User: The target is ElfD, a probable fimbrial chaperone from Escherichia coli O157:H7: AGKGGVGLAATRLVYSEGEEQISLGVRNTSPDVPYLIQSWVMTPDNKKSADFIITPPLFVLNPANENLLRIMYIGAPLAKDRETLFFTSVRAVPSTTKREEGNTLKIATQSVIKLFWRPKGLAYPLGEAPAKLRCTSSADMVTVSNPTPYFITLTDLKIGGKLVKNQMISPFDKYQFSLPKGAKNSSVTYRTINDYGAETPQLNCKS

The starting design is a 64-residue minibinder: MLKFKGVKSKKEPGKLLVRLNFEIQDFRKGKLVKTPIIVDVEIPIANDNDDNVIKITLFLYLAN

A model of the two together, with the target as the first chain:
Amino acid sequence: AGKGGVGLAATRLVYSEGEEQISLGVRNTSPDVPYLIQSWVMTPDNKKSADFIITPPLFVLNPANENLLRIMYIGAPLAKDRETLFFTSVRAVPSTTKREEGNTLKIATQSVIKLFWRPKGLAYPLGEAPAKLRCTSSADMVTVSNPTPYFITLTDLKIGGKLVKNQMISPFDKYQFSLPKGAKNSSVTYRTINDYGAETPQLNCKS
Amino acid sequence: MLKFKGVKSKKEPGKLLVRLNFEIQDFRKGKLVKTPIIVDVEIPIANDNDDNVIKITLFLYLAN
Repeated sequence: AGKGGVGLAATRLVYSEGEEQISLGVRNTSPDVPYLIQSWVMTPDNKKSADFIITPPLFVLNPANENLLRIMYIGAPLAKDRETLFFTSVRAVPSTTKREEGNTLKIATQSVIKLFWRPKGLAYPLGEAPAKLRCTSSADMVTVSNPTPYFITLTDLKIGGKLVKNQMISPFDKYQFSLPKGAKNSSVTYRTINDYGAETPQLNCKS
Repeated sequence: MLKFKGVKSKKEPGKLLVRLNFEIQDFRKGKLVKTPIIVDVEIPIANDNDDNVIKITLFLYLAN
């Protein structure tokens, strides 16, 4: 293992309906190791999607260089009332490692980021969606409902003042959380992740 | 034979650092020899707020 490696220019992608393609930057921060880069789109069940093409699908990324992947949707029309979830995978395999006298160890990484296919004509932009989440509670559970057409990733999620791990909630769906041990109550505060991978302002979840 | 012993990770600005611990078990001169190996991996990340997945695959090529 050396210094640096292969990184992506984004932590999530949005493919808007009507776009011919989108771009994803890929950078090799290693000063001396070239990488073979393989890229593809997957469905949530971890299968390669035949409905996307990435170009180039395979190439060598030399040290300190970057390249631009182009991603195209070529499938049938998708749902018009909500986002559809895919994942973009980028695998980096070091092209050369030489140790003629000893054992050789190569380390490949695969970065997997969310890819949201977003239809035209949704009633409001993503920026309005976080405030629309609703919470209900029972004796030992809190349910967070997402009545929006967007996938919403909850970060900095606190239930009764206790930090809970991140969770993405699908459009028009809900997720049940167990009340954390030591929680003072069932109140919920949260932030979300916007299209640029940044956390949004903290909100109190409404009933 | 390669045995996985554990992993630690740490986020720093702009990167994820991963330390992998494993052990090579070889048969040499009639005895089992265990050799520990520590591997450090650096993965540049564009933003550290999103919860994305990074998969790591190891390839071991043994000396003749």

Where does it sit?

Advisor: Binder strand 4 pairs with the target strand from Thr104 to Val112. Binder strand 3 covers target Leu105, Ile107 and Thr109 and reaches Gly4 to Gly7, while the binder's connecting loop meets target Arg12 and Lys114. All structures and binding outcomes here are computed, not measured. Each mutant is compared with the template, the best design so far.

User: What does Glu42Asp do?

Advisor: The modelled interface deteriorates, so the template stays. In strand 3, Glu42 hydrogen-bonds to the backbone of target Gly4, which the shorter aspartate only grazes here.

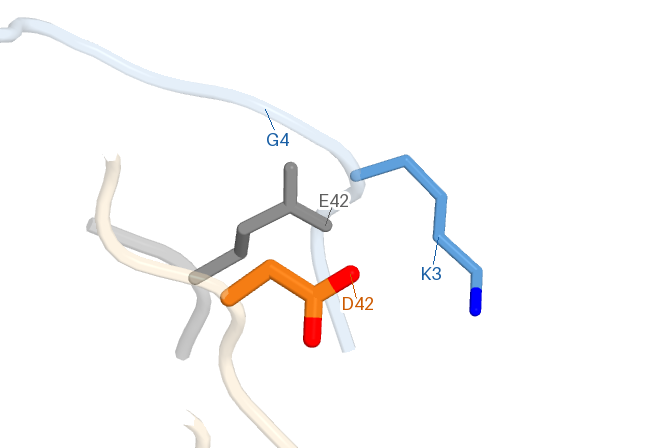
Glu42Asp beside target Lys3 and Gly4, with the old side chain gray, the new one orange and target residues blue. These views use one predicted model apiece and draw its polar contacts as dashes; the discussion ignores those that don't recur across predictions.

User: And Ile43Val + Ala46Glu + Lys55Ile?

Advisor: This mutant is predicted to diminish binding and is dropped. Loop residue Glu46 trades alanine's packing against target Ala9 and Ala10 for a salt bridge to target Arg27. The smaller Val43 loses target Thr109, while Ile55 preserves lysine's contacts. No substitution can be blamed individually.

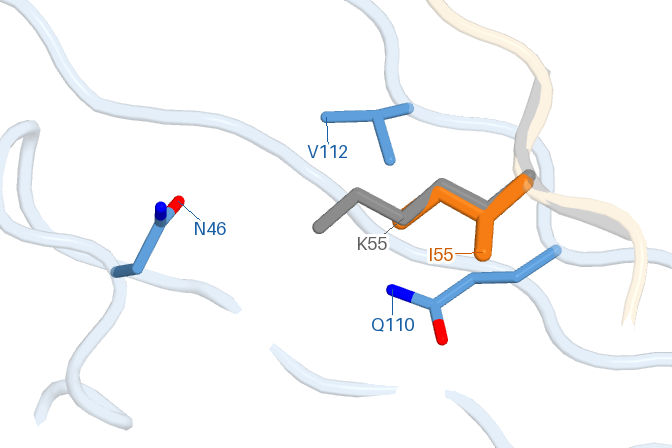
Lys55Ile with target Asn46, Gln110 and Val112.

User: What about Ile43Asp?

Advisor: Predicted binding diminishes. Ile43 rests against target Thr109, whereas aspartate finds no lasting partner, suggesting that this spot suits a sizeable nonpolar side chain.

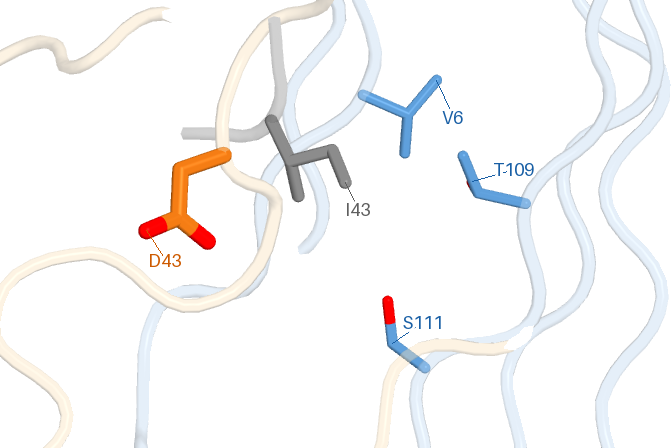
Ile43Asp with target Val6, Thr109 and Ser111.

User: How does Lys55Gln fare?

Advisor: The modelled interface holds level, and lysine stays. Glutamine loses the packing against target Gln110 but keeps the backbone hydrogen bond, which may matter more.

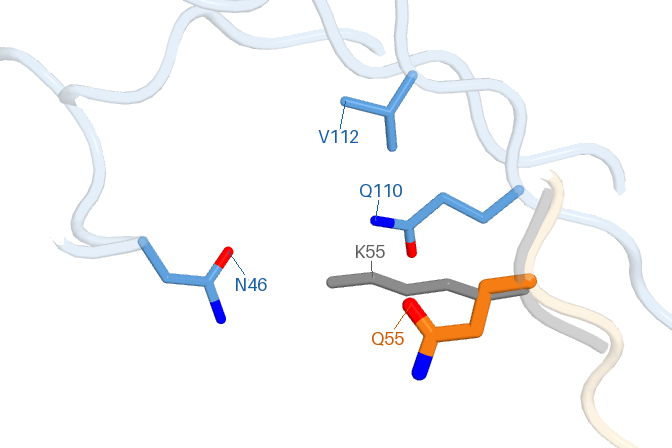
Lys55Gln near target Asn46, Gln110 and Val112.

User: And Glu42Tyr + Asn47Gln + Phe59Glu?

Advisor: Together they are predicted to diminish binding. Position 42 moves its hydrogen bond from target Gly4 to Gly2, and Gln47 loses the loop's bond to target Gly197. Glu59 still pairs with target Lys106 but lacks the ring's packing. Their separate effects are unresolved.

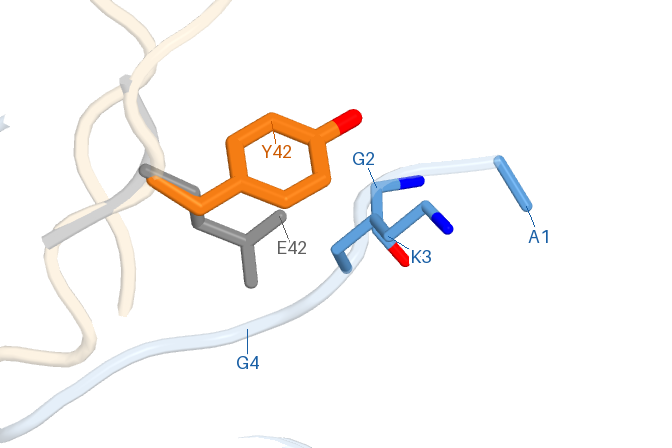
Glu42Tyr with target Ala1 through Gly4.

User: What happens with Tyr61Lys?

Advisor: The modelled interface improves, making this the template. On strand 4, tyrosine lies against target Thr104 and Lys106; lysine keeps only the backbone bond to Thr104. Binder Ile37 gains contact with target Glu100, but the contacts do not clearly explain the improvement.

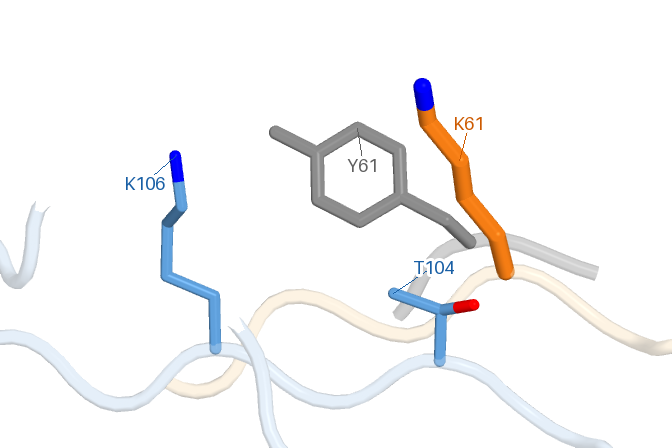
Tyr61Lys beside target Thr104 and Lys106.

User: And Val53Glu + Leu58Ile + Leu60Tyr?

Advisor: The combination is predicted to boost binding, and all three carry forward. Glu53 maintains backbone pairing with target Val112. Ile58 keeps target Ile107 but leaves Leu105, which Tyr60 only brushes and binder Phe22 now covers. Repacking around these nonpolar residues may help, though no substitution is isolated.

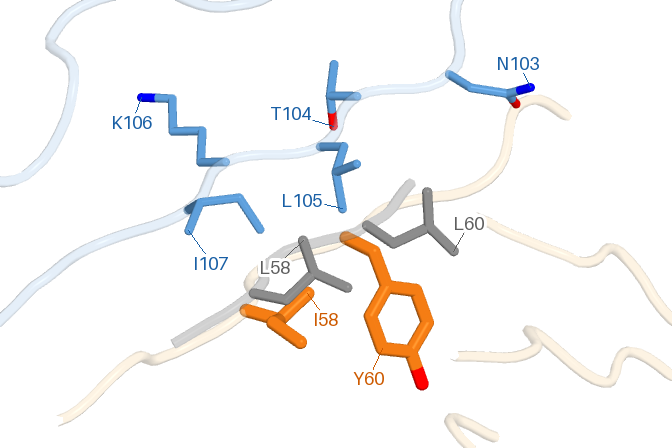
Leu58Ile + Leu60Tyr along target Asn103 through Ile107.

User: What about Pro44Tyr + Ile58Glu + Leu62His?

Advisor: The modelled interface deteriorates sharply, and the binder shifts. Tyr44 meets target Lys3 instead of proline's patch of Gly5, Val6, Gly7 and Thr29. Glu58 leaves target Ile107 for Ala108 and a salt bridge with Arg91. His62 gains hydrogen bonds to target Arg99, Asn103 and Thr104, apparently too little to offset the lost packing.

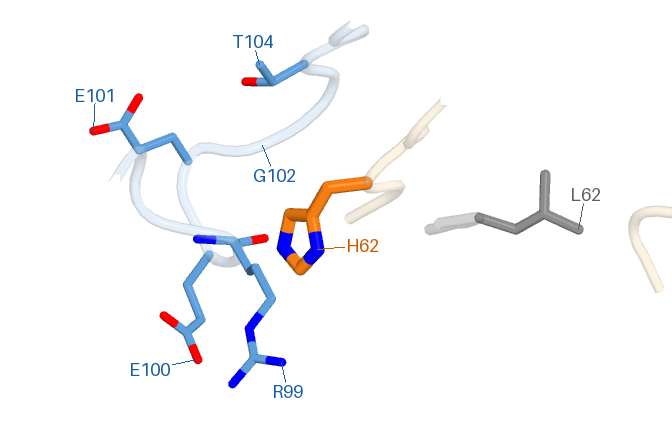
Leu62His near target Arg99, Glu100 and Thr104, with the old binder laid onto the new pose.

User: And Lys55Ile + Lys61Tyr + Ala63Pro?

Advisor: Predicted binding is about the same, so the template stands. Ile55 and Tyr61 retain backbone bonds to target Gln110 and Thr104. Pro63, lacking an amide hydrogen, touches target Asn103 without alanine's hydrogen bond. Restoring tyrosine has no evident net cost in this company.

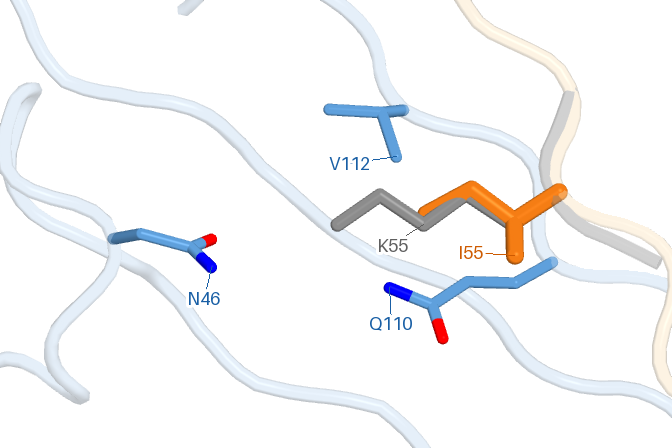
Lys55Ile beside target Asn46, Gln110 and Val112.

User: How does Pro44Thr + Asn52Gln + Glu53Ser fare?

Advisor: It is predicted to diminish binding greatly. Thr44 hydrogen-bonds to target Thr29 but loses Gly5 and Val6. Position 52 switches its hydrogen bond from target Thr11 to Ser111, and Ser53 keeps the strand pairing. Binder Phe22 and Val41 also lose target Leu105 and Ile107, so reduced packing may contribute.

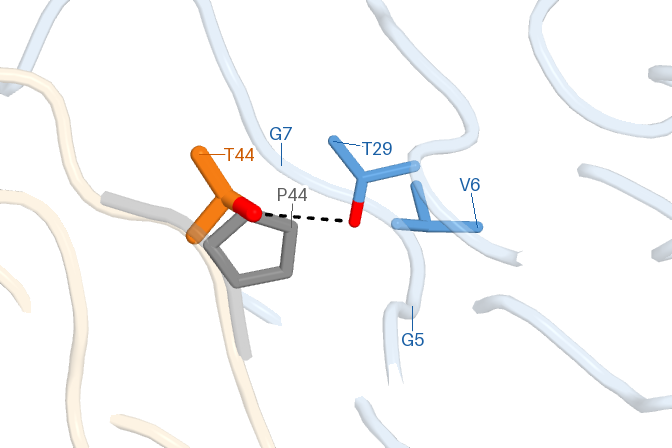
Pro44Thr with target Gly5, Val6, Gly7 and Thr29.

User: What does Asp50Gly do?

Advisor: The modelled interface deteriorates slightly. Glycine gives up the aspartate's salt bridges to target Arg12 and Lys114 and its contact with Ile193. The binder's neighbouring Asp51 may soften the loss of charge.

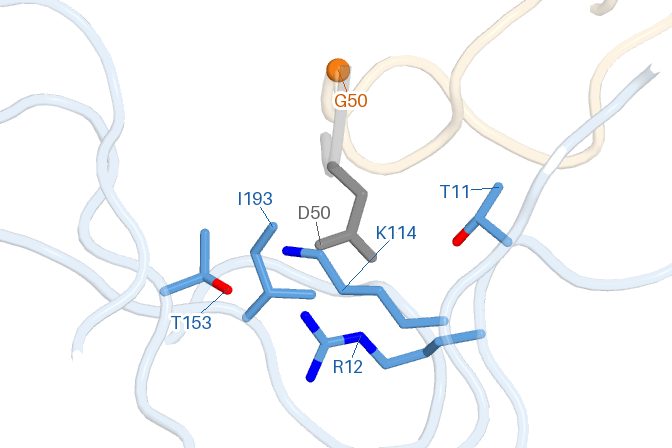
Asp50Gly near target Arg12, Lys114 and Ile193.

User: And Pro44Gln + Asn52Thr + Ala63Thr?

Advisor: Predicted binding hardly moves, and none is kept. Gln44 retains most of proline's patch and adds a backbone bond to target Val6, so proline seems replaceable. Thr52 still touches target Ile113 but loses the bond to Thr11, while Thr63 adds one to target Gly102.

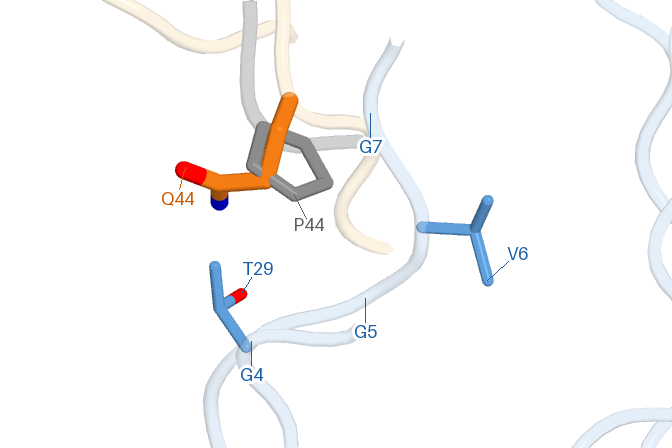
Pro44Gln with target Gly4 through Gly7 and Thr29.

User: What about Phe59Val?

Advisor: The modelled interface is no better or worse, so phenylalanine stays. Valine loses the packing against target Lys106 but preserves the backbone bond, suggesting the ring is dispensable.

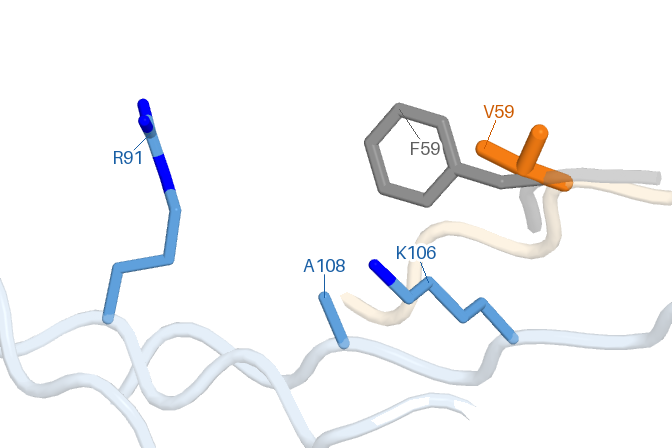
Phe59Val beside target Arg91, Lys106 and Ala108.

User: And Arg28Lys + Glu42Asp + Asn52Glu?

Advisor: The modelled interface improves, and this mutant becomes the template. Position 28, in strand 2, has no stable target contact either way. Asp42 keeps the bond to target Gly4 this time, while Glu52 only skims asparagine's partners, target Thr11 and Ile113. Elsewhere, binder Thr35 gains target Glu101, and binder Ile37 gains target Glu100 and Leu105. That may help, but the substituted residues' own contacts offer no explanation.

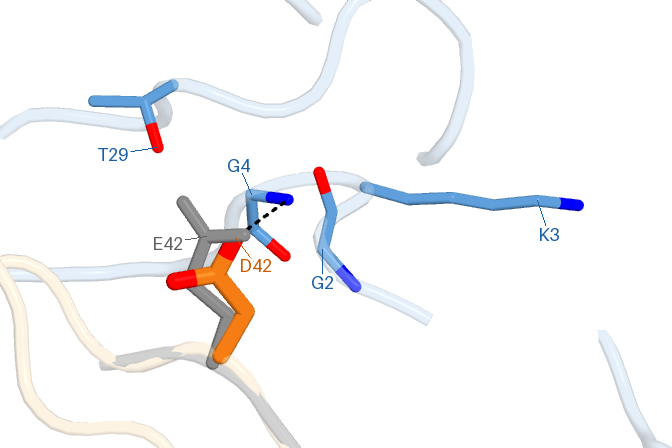
Glu42Asp with target Gly2, Lys3, Gly4 and Thr29.

User: What happens with Asp42Glu?

Advisor: Restoring glutamate is predicted to boost binding, and it joins the template. Both residues touch target Gly2 and bond to Gly4, so the contacts do not say why. Still, glutamate now beats aspartate in two backgrounds, perhaps through its longer reach.

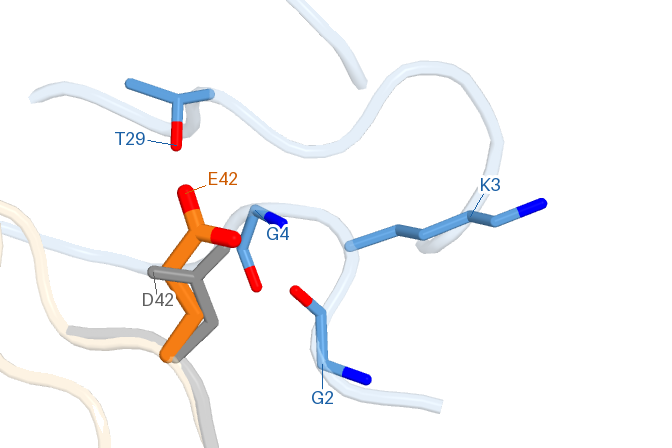
Asp42Glu with target Gly2, Lys3, Gly4 and Thr29.

User: And Phe59Ile?

Advisor: Predicted binding stays level, leaving the template unchanged. Isoleucine leans on target Lys106, whereas phenylalanine in this template leans on Ala108, and the backbone pairing persists.

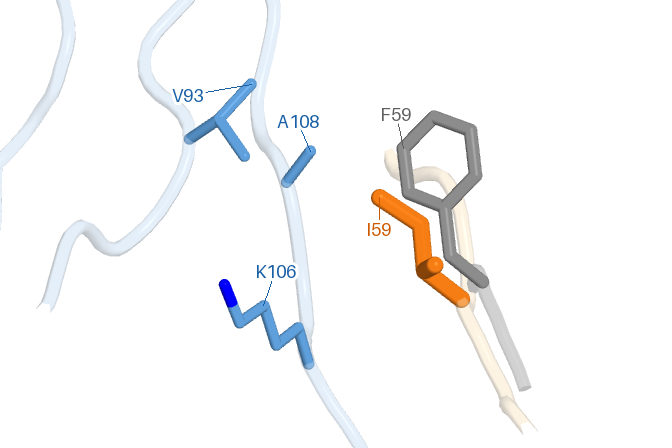
Phe59Ile near target Val93, Lys106 and Ala108.

User: How about Ala46Pro + Phe59Tyr + Ala63Ser?

Advisor: The modelled interface deteriorates severely. Tyr59 and Ser63 add hydrogen bonds to target Arg91 and Asn103, but Pro46 loses target Ala10, and binder Phe22, Ile24 and Thr35 lose their packing. Proline may distort the loop, though its effect is not isolated.

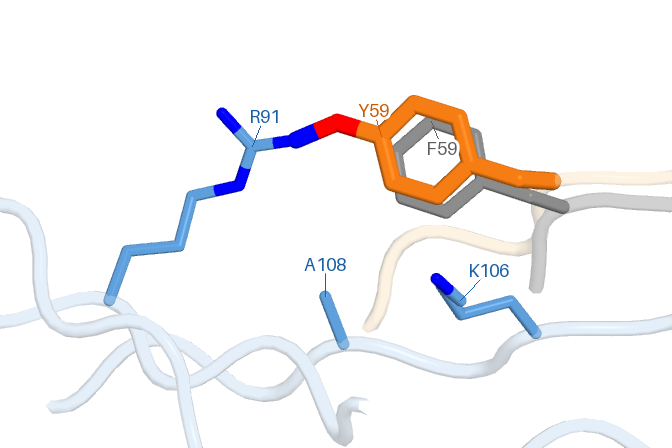
Phe59Tyr beside target Arg91, Lys106 and Ala108.

User: Which design is best overall?

Advisor: The one carrying Arg28Lys + Asn52Glu + Val53Glu + Leu58Ile + Leu60Tyr + Tyr61Lys, whose interface is confidently predicted and ranks far above the starting one. Its sequence is: MLKFKGVKSKKEPGKLLVRLNFEIQDFKKGKLVKTPIIVDVEIPIANDNDDEEIKITIFYKLAN

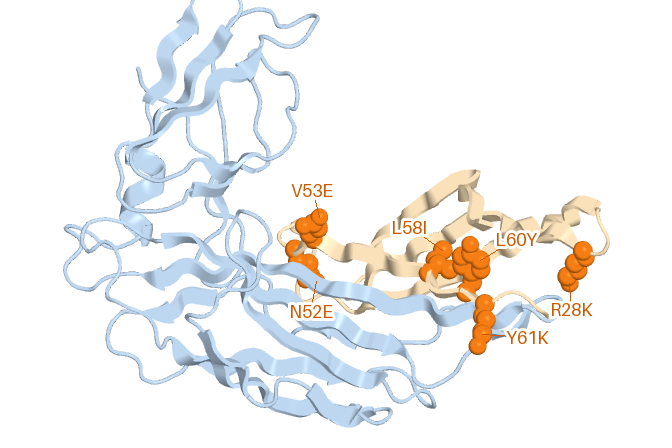
The final complex, with the target pale blue, the binder pale orange and side chains that differ from the start as orange spheres.

User: What does this target want from a binder?

Advisor: The predictions favor a strand whose backbone, at binder positions 53, 55, 57, 59 and 61, pairs with the target from Val112 back to Thr104. Side chains there have some latitude: glutamine serves at 55, and valine or isoleucine at 59, while lysine beats tyrosine at 61 when compared alone.

They also favor nonpolar cover for target Leu105, Ile107 and Thr109, supplied by binder Phe22, Ile37, Val39, Ile43 and Ile58. Binder Glu42 and Pro44 suit the target's glycine-rich start, and an acidic loop at binder positions 50 and 51 complements target Arg12 and Lys114.

They disfavor aspartate at binder position 42 or 43 and, mildly, glycine at 50. Glutamate at 58, proline at 46 and tyrosine or threonine at 44 are suspect, though seen only in combinations. In those mutants, new polar contacts do not appear to repay lost packing.